Mutations in a minibinder against ZapA

The target is cell division protein ZapA from Alphaproteobacteria: MAQIKVHINGRSYDVACDDGQEEHVLRLGRYVDKKVGELANQIGQVGDTRLLVMAALVITDELSEAYGELEDIREGKAGVVGAGGGTSPADARAAEDIRALVRRIESIARSLEGA

The starting binder is: SSPRRILKRIFLPIARRWARMLKRAARRIEEAEEEDEEEQEEENRAILALARSKAEIAELFVDIVNN

Folding the sequences together gives this model.
């Protein structure tokens, strides 16, 4: 186990990582620092916690978009063979679980819109 | 600027996009052909894990703003 310092928006954070993962974690830290800096430039220094959570939102959004692009490539190669093929019980359960998570996210969005 | 206005400007578009993409993912799972059940289950697990992370991040963000 190693301990390294990650620098984000002018602050230093001690992070534990497995031996041999130091360079990888430092690269992740620099990526997060870049996103936090961009956000701070857009909206100001609104607090480290808020900026970090906003960076997490933005990074997760980028990840989601990247997965969408990969899925589009796979669909383009394989071709979507008609809608309405049989649904396994496991697939139906997974889809239901995702929809429950969507309802949680939509509730938060509605609360922000209503205010 | 107020924290609420920042939340609307930054978070709301992201939350709406996540909701749309997750609805599409759920539909794809239900409409997919079952050519390799084990591979399909692994993909479903990855999609669900990402969805859970998004919901958790969204909830954490609301908690931080309210404190």
């Amino acid at each position: 186990m190693a301990q390294i310092k990650v620098h984000i928006n002018g602050r230093s954070y001690d992070v534990a990582c497995d031996d041999g993962q130091e360079e990888h974690v430092l690269r992740l830290g620099r990526y997060v620092d870049k996103k936090v800096g961009e956000l701070a430039n857009q909206i100001g220094q609104v607090g480290d916690t808020r900026l970090l959570v906003m960076a997490a939102l933005v990074i997760t959004d980028e990840l989601s978009e990247a997965y969408g692009e990969l899925e589009d490539i796979r669909e383009g190669k394989a071709g979507v063979v008609g809608a309405g093929g049989g649904t396994s019980p496991a697939d139906a359960r997974a889809a239901e679980d995702i929809r429950a998570l969507v309802r949680r996210i939509e509730s938060i969005a509605r609360s922000l819109e209503g205010a | 600027s107020s924290p609420r206005r920042i939340l609307k400007r930054i978070f709301l578009p992201i939350a709406r996009r996540w909701a749309r993409m997750l609805k599409r993912a759920a539909r794809r799972i239900e409409e997919a052909e079952e050519e390799d059940e084990e591979e399909q289950e692994e993909e479903n697990r990855a999609i669900l894990a990402l969805a859970r992370s998004k919901a958790e991040i969204a909830e954490l963000f609301v908690d931080i703003v309210n404190n």

All structures and binding outcomes here are predictions from modeled target–binder complexes, and none is a measurement.

With the starting binder as the baseline, what happens when R9L and F11I in helix 1 are combined with A58W in helix 2? The variant is predicted to bind worse. Position 9 has no lasting contact with the target as either residue. Binder F11 rests against target L57, I108 and L112, whereas the smaller isoleucine keeps only L112 and picks up M54. Binder A58 just grazes target I108, while tryptophan reaches L57, I105 and I108. Farther along the interface, binder N44 and L48 lose packing, so the added bulk may displace helix 2, although no one mutation can be blamed. The baseline stays.

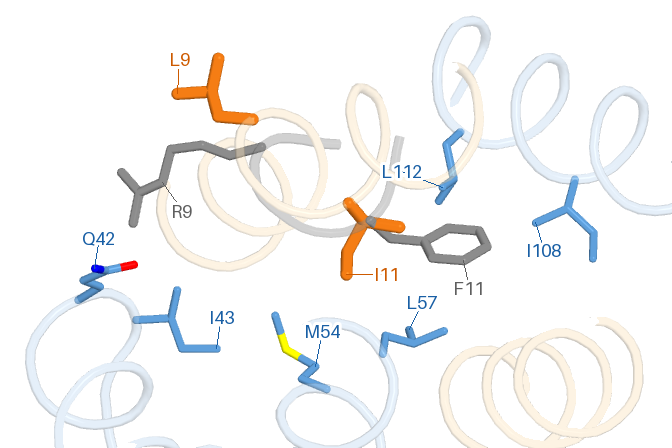
F11I and R9L, with old side chains gray, new ones orange, and target residues including M54, L57, I108 and L112 blue. Throughout, dashed lines are the polar contacts of just the one model drawn; only those that persist from model to model count as bonds in the text.

How does W18H, in helix 1, fare on its own? It is strongly disfavored by the calculation and is dropped. Binder W18 lies against target L57, T60 and D61 and hydrogen-bonds to D61. The histidine variant cannot be placed reliably on the target, so its contacts are unknown. A small, rigid, polar ring may give up the tryptophan's packing with nothing to compensate.

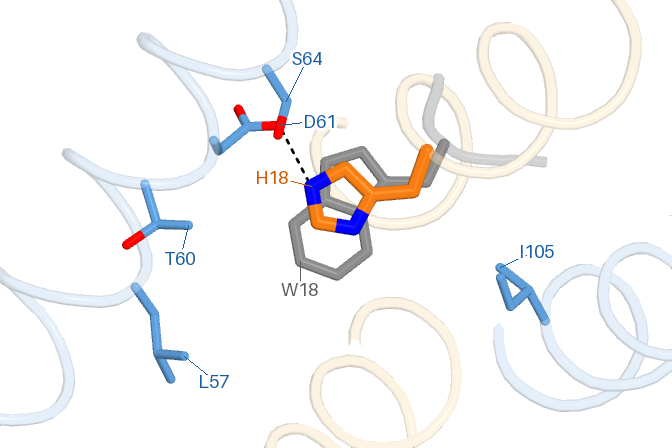
W18H, shown with target L57, T60, D61, S64 and I105.

What comes of R16Y and W18Q in helix 1, together with K54F in helix 2? This set is expected to enhance affinity and becomes the baseline. At binder position 16, a salt bridge to target E113 gives way to a tyrosine that hydrogen-bonds to E113 and lies against it and A109. Binder Q18 gives up the tryptophan's contacts and hydrogen-bonds to target S64, formerly the partner of binder K54. The new F54 keeps the lysine's contact with target T60 and adds the hydrophobic L57 and I105. Its ring may fill space that W18 vacates, but the three contributions cannot be separated.

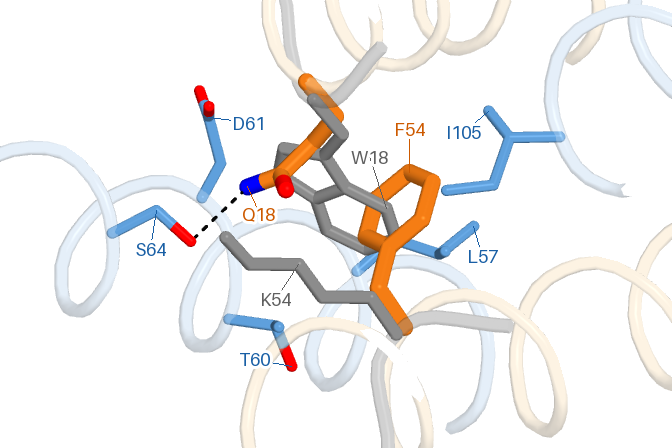
W18Q and K54F among target L57, T60, D61, S64 and I105.

What if position 18 changes again, through Q18M? The variant is predicted to bind better, and M18 is carried forward. The glutamine's hydrogen bond to target S64 is replaced by packing against T60 and S64, and binder I14 gains contact with target L57. A flexible, nonpolar chain probably fits this space beside binder F54 better than an amide, which is costly to remove from water.

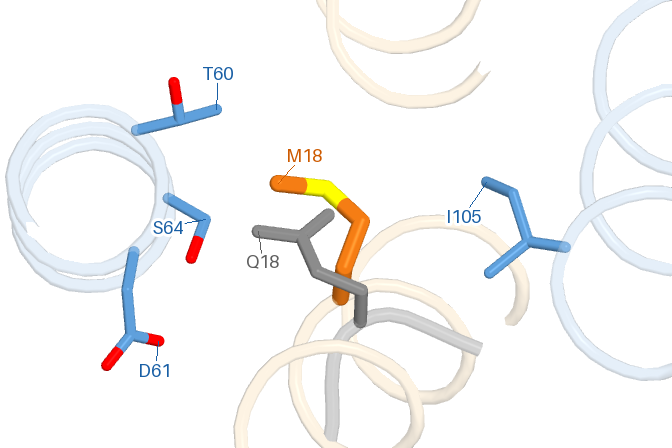
Q18M beside target T60, D61, S64 and I105.

Where do M21T in helix 1, E33F in the connecting loop and I47Y in helix 2 leave the design? Predicted binding is about the same, so the baseline stands. Binder M21 touches target S64 and Y67; threonine keeps Y67 and hydrogen-bonds to S64. Binder E33 has no regular partner, and phenylalanine only brushes target G86. Position 47 trades target I98 for Y67 and E71, with a hydrogen bond to E71. These exchanges may roughly cancel.

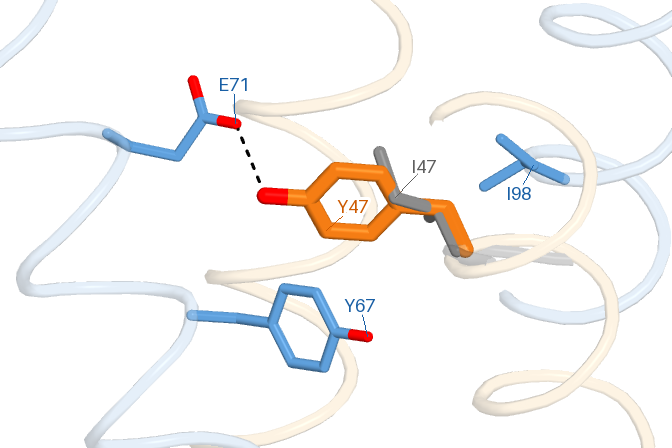
I47Y with target Y67, E71 and I98.

How does the calculation treat I10V and I14M in helix 1, plus L48R in helix 2? It disfavors them, and none is kept. Binder position 10 still meets target M54, and position 14 still meets L57, V58 and D61. Binder R48 retains the leucine's contacts with target A94, D97 and I98 and adds a salt bridge to D97. The contacts do not explain the decline, but they show that an extra salt bridge need not improve a prediction.

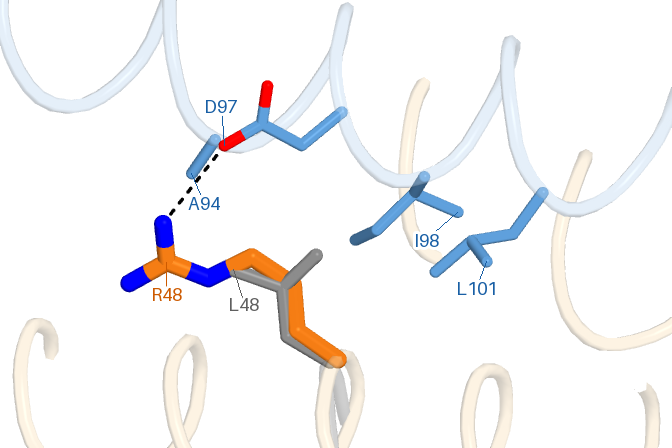
L48R near target A94, D97, I98 and L101.

What is the effect of L22K in helix 1? It is expected to reduce affinity sharply, so leucine stays. Binder L22 sits against target I98 and V102, both hydrophobic, and the lysine variant yields no trustworthy arrangement of the complex. The likely cause is the cost of burying a charge against side chains that cannot neutralize it.

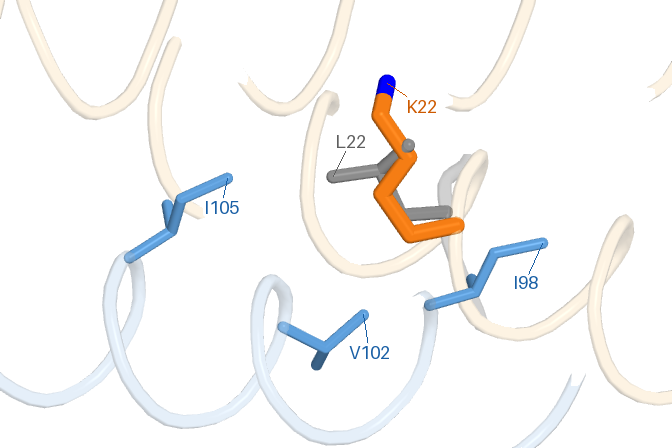
L22K with target I98, V102 and I105.

What follows from pairing A19W in helix 1 with E43R in helix 2? The pair is predicted to bind far worse and is discarded. Binder A19 touches target E106; tryptophan adds V102 and a hydrogen bond to E106, but nearby binder Y16 loses its hold on target A109 and E113. Meanwhile, E43R replaces a salt bridge to target R74 with two positive charges side by side. Crowding, repulsion or both could be responsible.

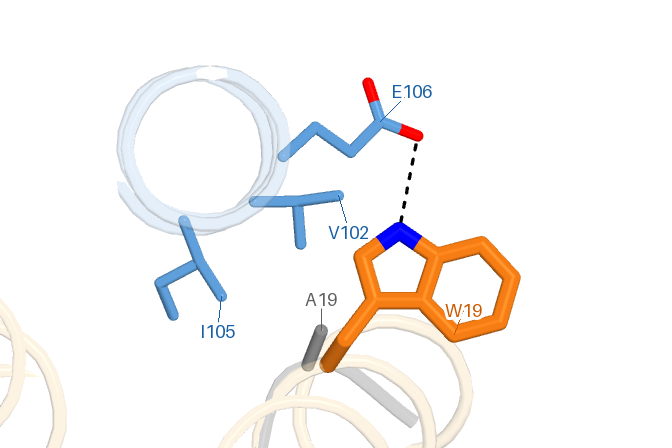
A19W beside target V102, I105 and E106.

How does the binder respond to E34I in the loop and A51R in helix 2? The calculation disfavors this variant heavily, leaving the baseline in place. Binder E34 hydrogen-bonds to target S88, though it lies near the like-charged D91, and binder A51 tucks against target L101. The mutated complex is too uncertain to read contacts from. A long, charged arginine plausibly fits badly where a methyl group meets leucine, but losing the loop's hydrogen bonds may also matter.

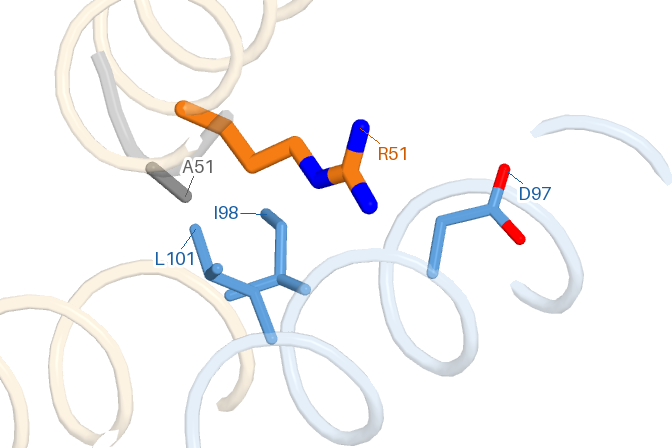
A51R with target D97, I98 and L101.

What does E59D do in helix 2? Expected affinity hardly changes, and E59 stays in the baseline. Binder E59 forms a salt bridge with target R104 and leans on I108. Aspartate, one carbon shorter, keeps the bridge but loses I108, which suggests that this bit of packing is dispensable.

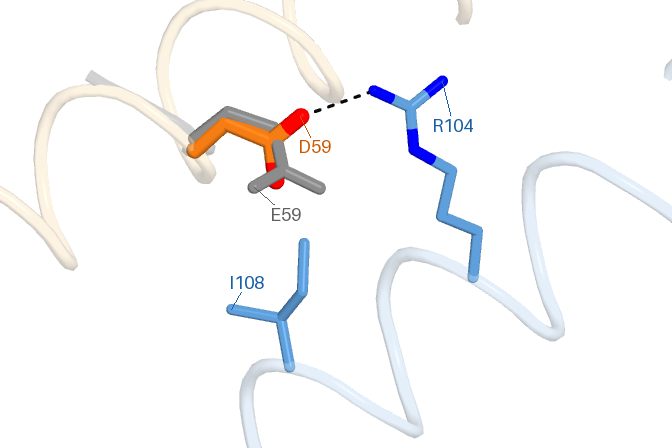
E59D beside target R104 and I108.

What about K23R in helix 1, with Q40N and I47V in helix 2? The calculation has no clear preference, and the variant is set aside. Like the lysine, binder R23 rests on target V102 and pairs with E106. Position 40 loses only a glancing contact with target D91, and binder V47 keeps target I98 while also meeting Y67. Each mutation preserves the side chain's chemical character, which probably accounts for the similar result.

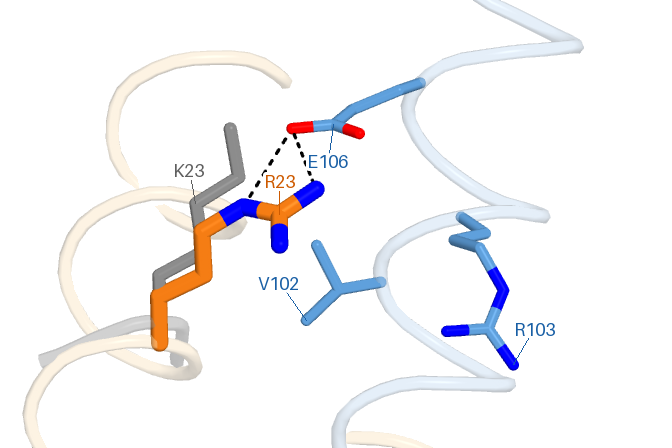
K23R with target V102, R103 and E106.

How do A15Y and E30L, both in helix 1, compare with the baseline? The variant is predicted to bind about equally well and is not adopted. Binder A15 only skims target I105 and A109, whereas tyrosine reaches L57, I108, A109 and L112. However, binder F11 loses target I108 and L112, so one ring may simply be taking over from another. Binder L30 keeps the glutamate's backbone hydrogen bond to target T87 and its contact with A95, but loses the salt bridge to R99.

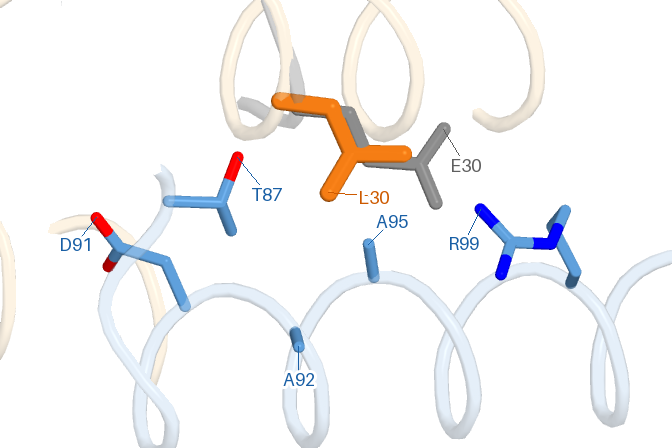
E30L among target residues including T87, A95 and R99.

What happens when L7M in helix 1 accompanies E59D in helix 2? The combination is favored by the calculation, and both mutations enter the baseline. Binder L7 touches target M54, while the longer methionine spans I43, R50 and M54. Nearby, binder P3 and I10 gain contacts with target V46 and I43, respectively, and binder N67 gains a backbone hydrogen bond to target R50. Binder D59 again keeps target R104 and loses I108. Because E59D alone makes little difference on the same baseline, the gain probably comes from methionine's reach across this largely nonpolar patch.

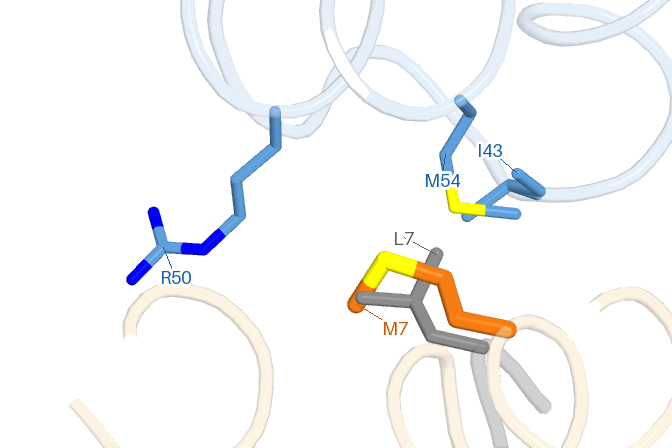
L7M with target I43, R50 and M54.

What results from E30D in helix 1? Predicted affinity is essentially level, so E30 remains. Aspartate preserves the backbone hydrogen bond to target T87 and the salt bridge to R99. It no longer touches target A95, but binder I29 picks up that contact, perhaps offsetting the loss.

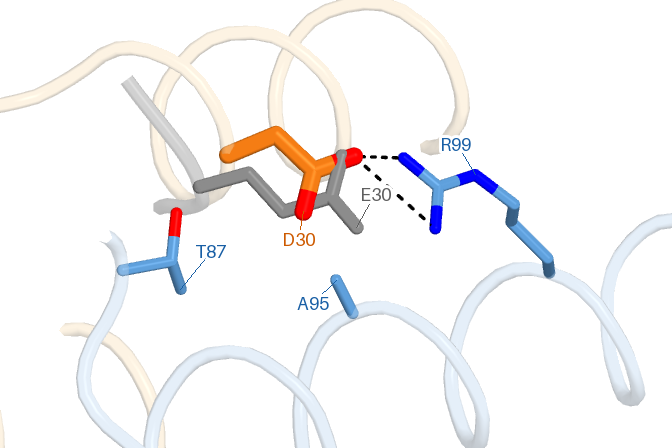
E30D beside target T87, A95 and R99.

How does A19V, in helix 1, turn out? It is neither favored nor disfavored by the calculation, and alanine is retained. Valine extends the alanine's contact with target E106 to V102 and I105, while neighboring binder M18 loses target T60. The site seems to have room for a modestly larger side chain without rewarding it.

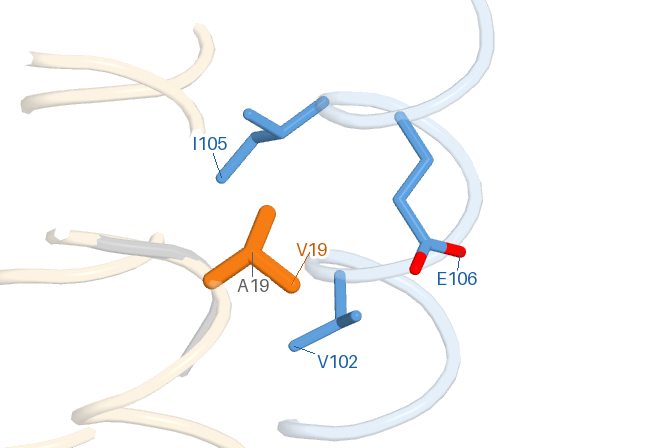
A19V with target V102, I105 and E106.

What is the outcome of R17G in helix 1, alongside A58W and D59E in helix 2? Together they are expected to reduce affinity greatly, and the baseline holds. Glycine removes the salt bridge from binder R17 to target D61 and also tends to destabilize helices. Binder A58 touches target I108; tryptophan adds L57, I105, A109 and L112, plus a hydrogen bond to the I105 backbone. Binder E59 keeps target R104 and regains I108, but binder P3, I6 and I10 all lose contacts. Both variants containing A58W are predicted to bind worse, which hints at overpacking, although that mutation is never tested alone.

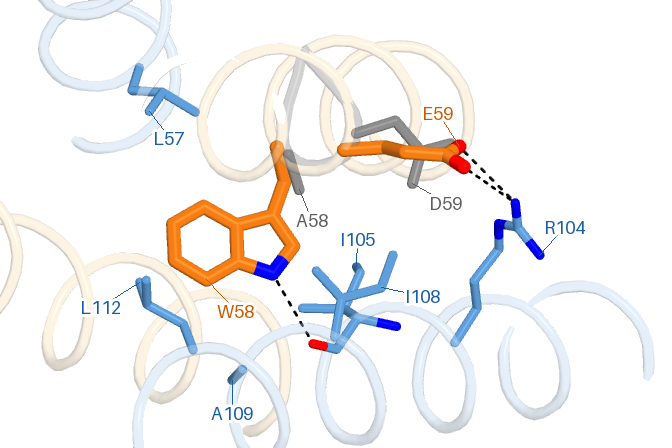
A58W and D59E among target L57, R104, I105, I108, A109 and L112.

What difference does Q40E make in helix 2? The variant is predicted to bind much like the baseline and is not kept. Binder Q40 makes only faint contact with target D91, whereas glutamate lies against R74 and forms a salt bridge with it. Elsewhere, binder N44 loses its hydrogen bond to target D91, and binder L50 replaces F54 against target T60. The gains and losses may balance.

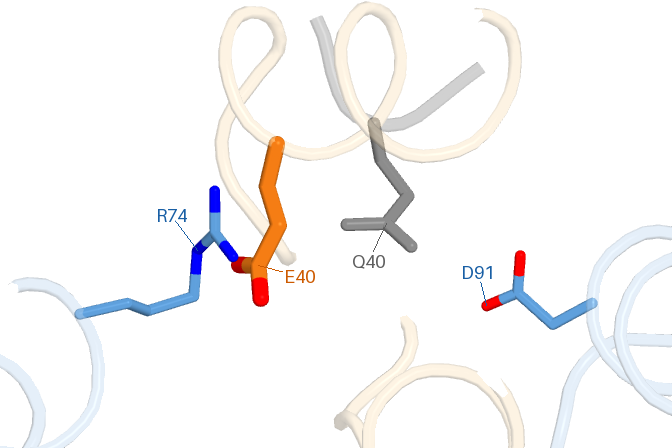
Q40E with target R74 and D91.

How does the design fare with R24M in helix 1? Expected affinity stays about where it is, and the baseline is unchanged. Binder R24 lies on target E71 and forms salt bridges with D72 and E75, while methionine makes no persistent contact. Those bridges may contribute little overall, as is common for charge pairs exposed to water.

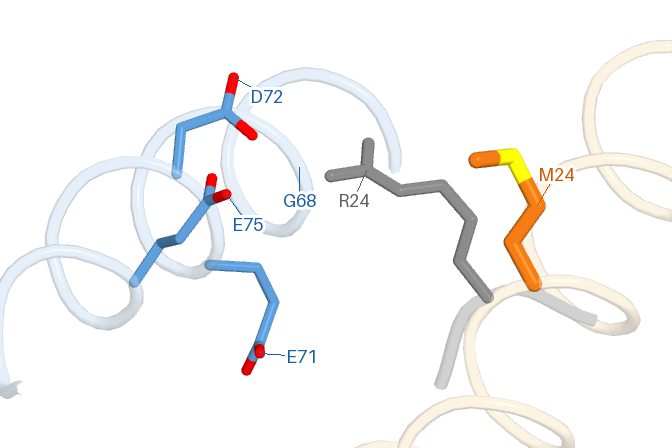
R24M near target G68, E71, D72 and E75.

The best design overall carries L7M, R16Y, W18M, K54F and E59D relative to the start. It is predicted to bind far better than the starting binder, and its interface is modeled with confidence.

Its sequence is: SSPRRIMKRIFLPIAYRMARMLKRAARRIEEAEEEDEEEQEEENRAILALARSFAEIADLFVDIVNN

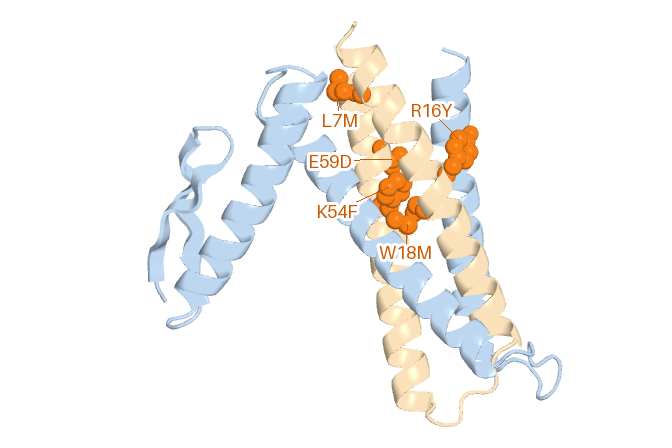
The whole final complex, with the target pale blue, the binder pale orange, and side chains that differ from the start as orange spheres.

Against ZapA, the predictions favor two helices with a well-fitted hydrophobic face. Flexible methionines suit binder position 7, against target I43 and M54, and position 18, against T60 and S64. Binder position 22 calls for a nonpolar residue such as leucine against target I98 and V102. The best design also gathers binder F11, F54 and F61 around target L57 and sets binder Y16 on target A109 and E113, though none of these is tested separately.

Around that core, the favored design pairs binder R17, E43 and D59 with target D61, R74 and R104, respectively. Either acid serves at position 59, and the charges at binder positions 24 and 30 appear less important. The predictions argue most directly against lysine at binder position 22 and, in the starting context, histidine at 18. Combined mutations also suggest avoiding tryptophan at 19 or 58, arginine at 43 or 51, and glycine at 17. Where the binder holds a small alanine against the target, a bulkier residue can add contacts without improving predicted affinity.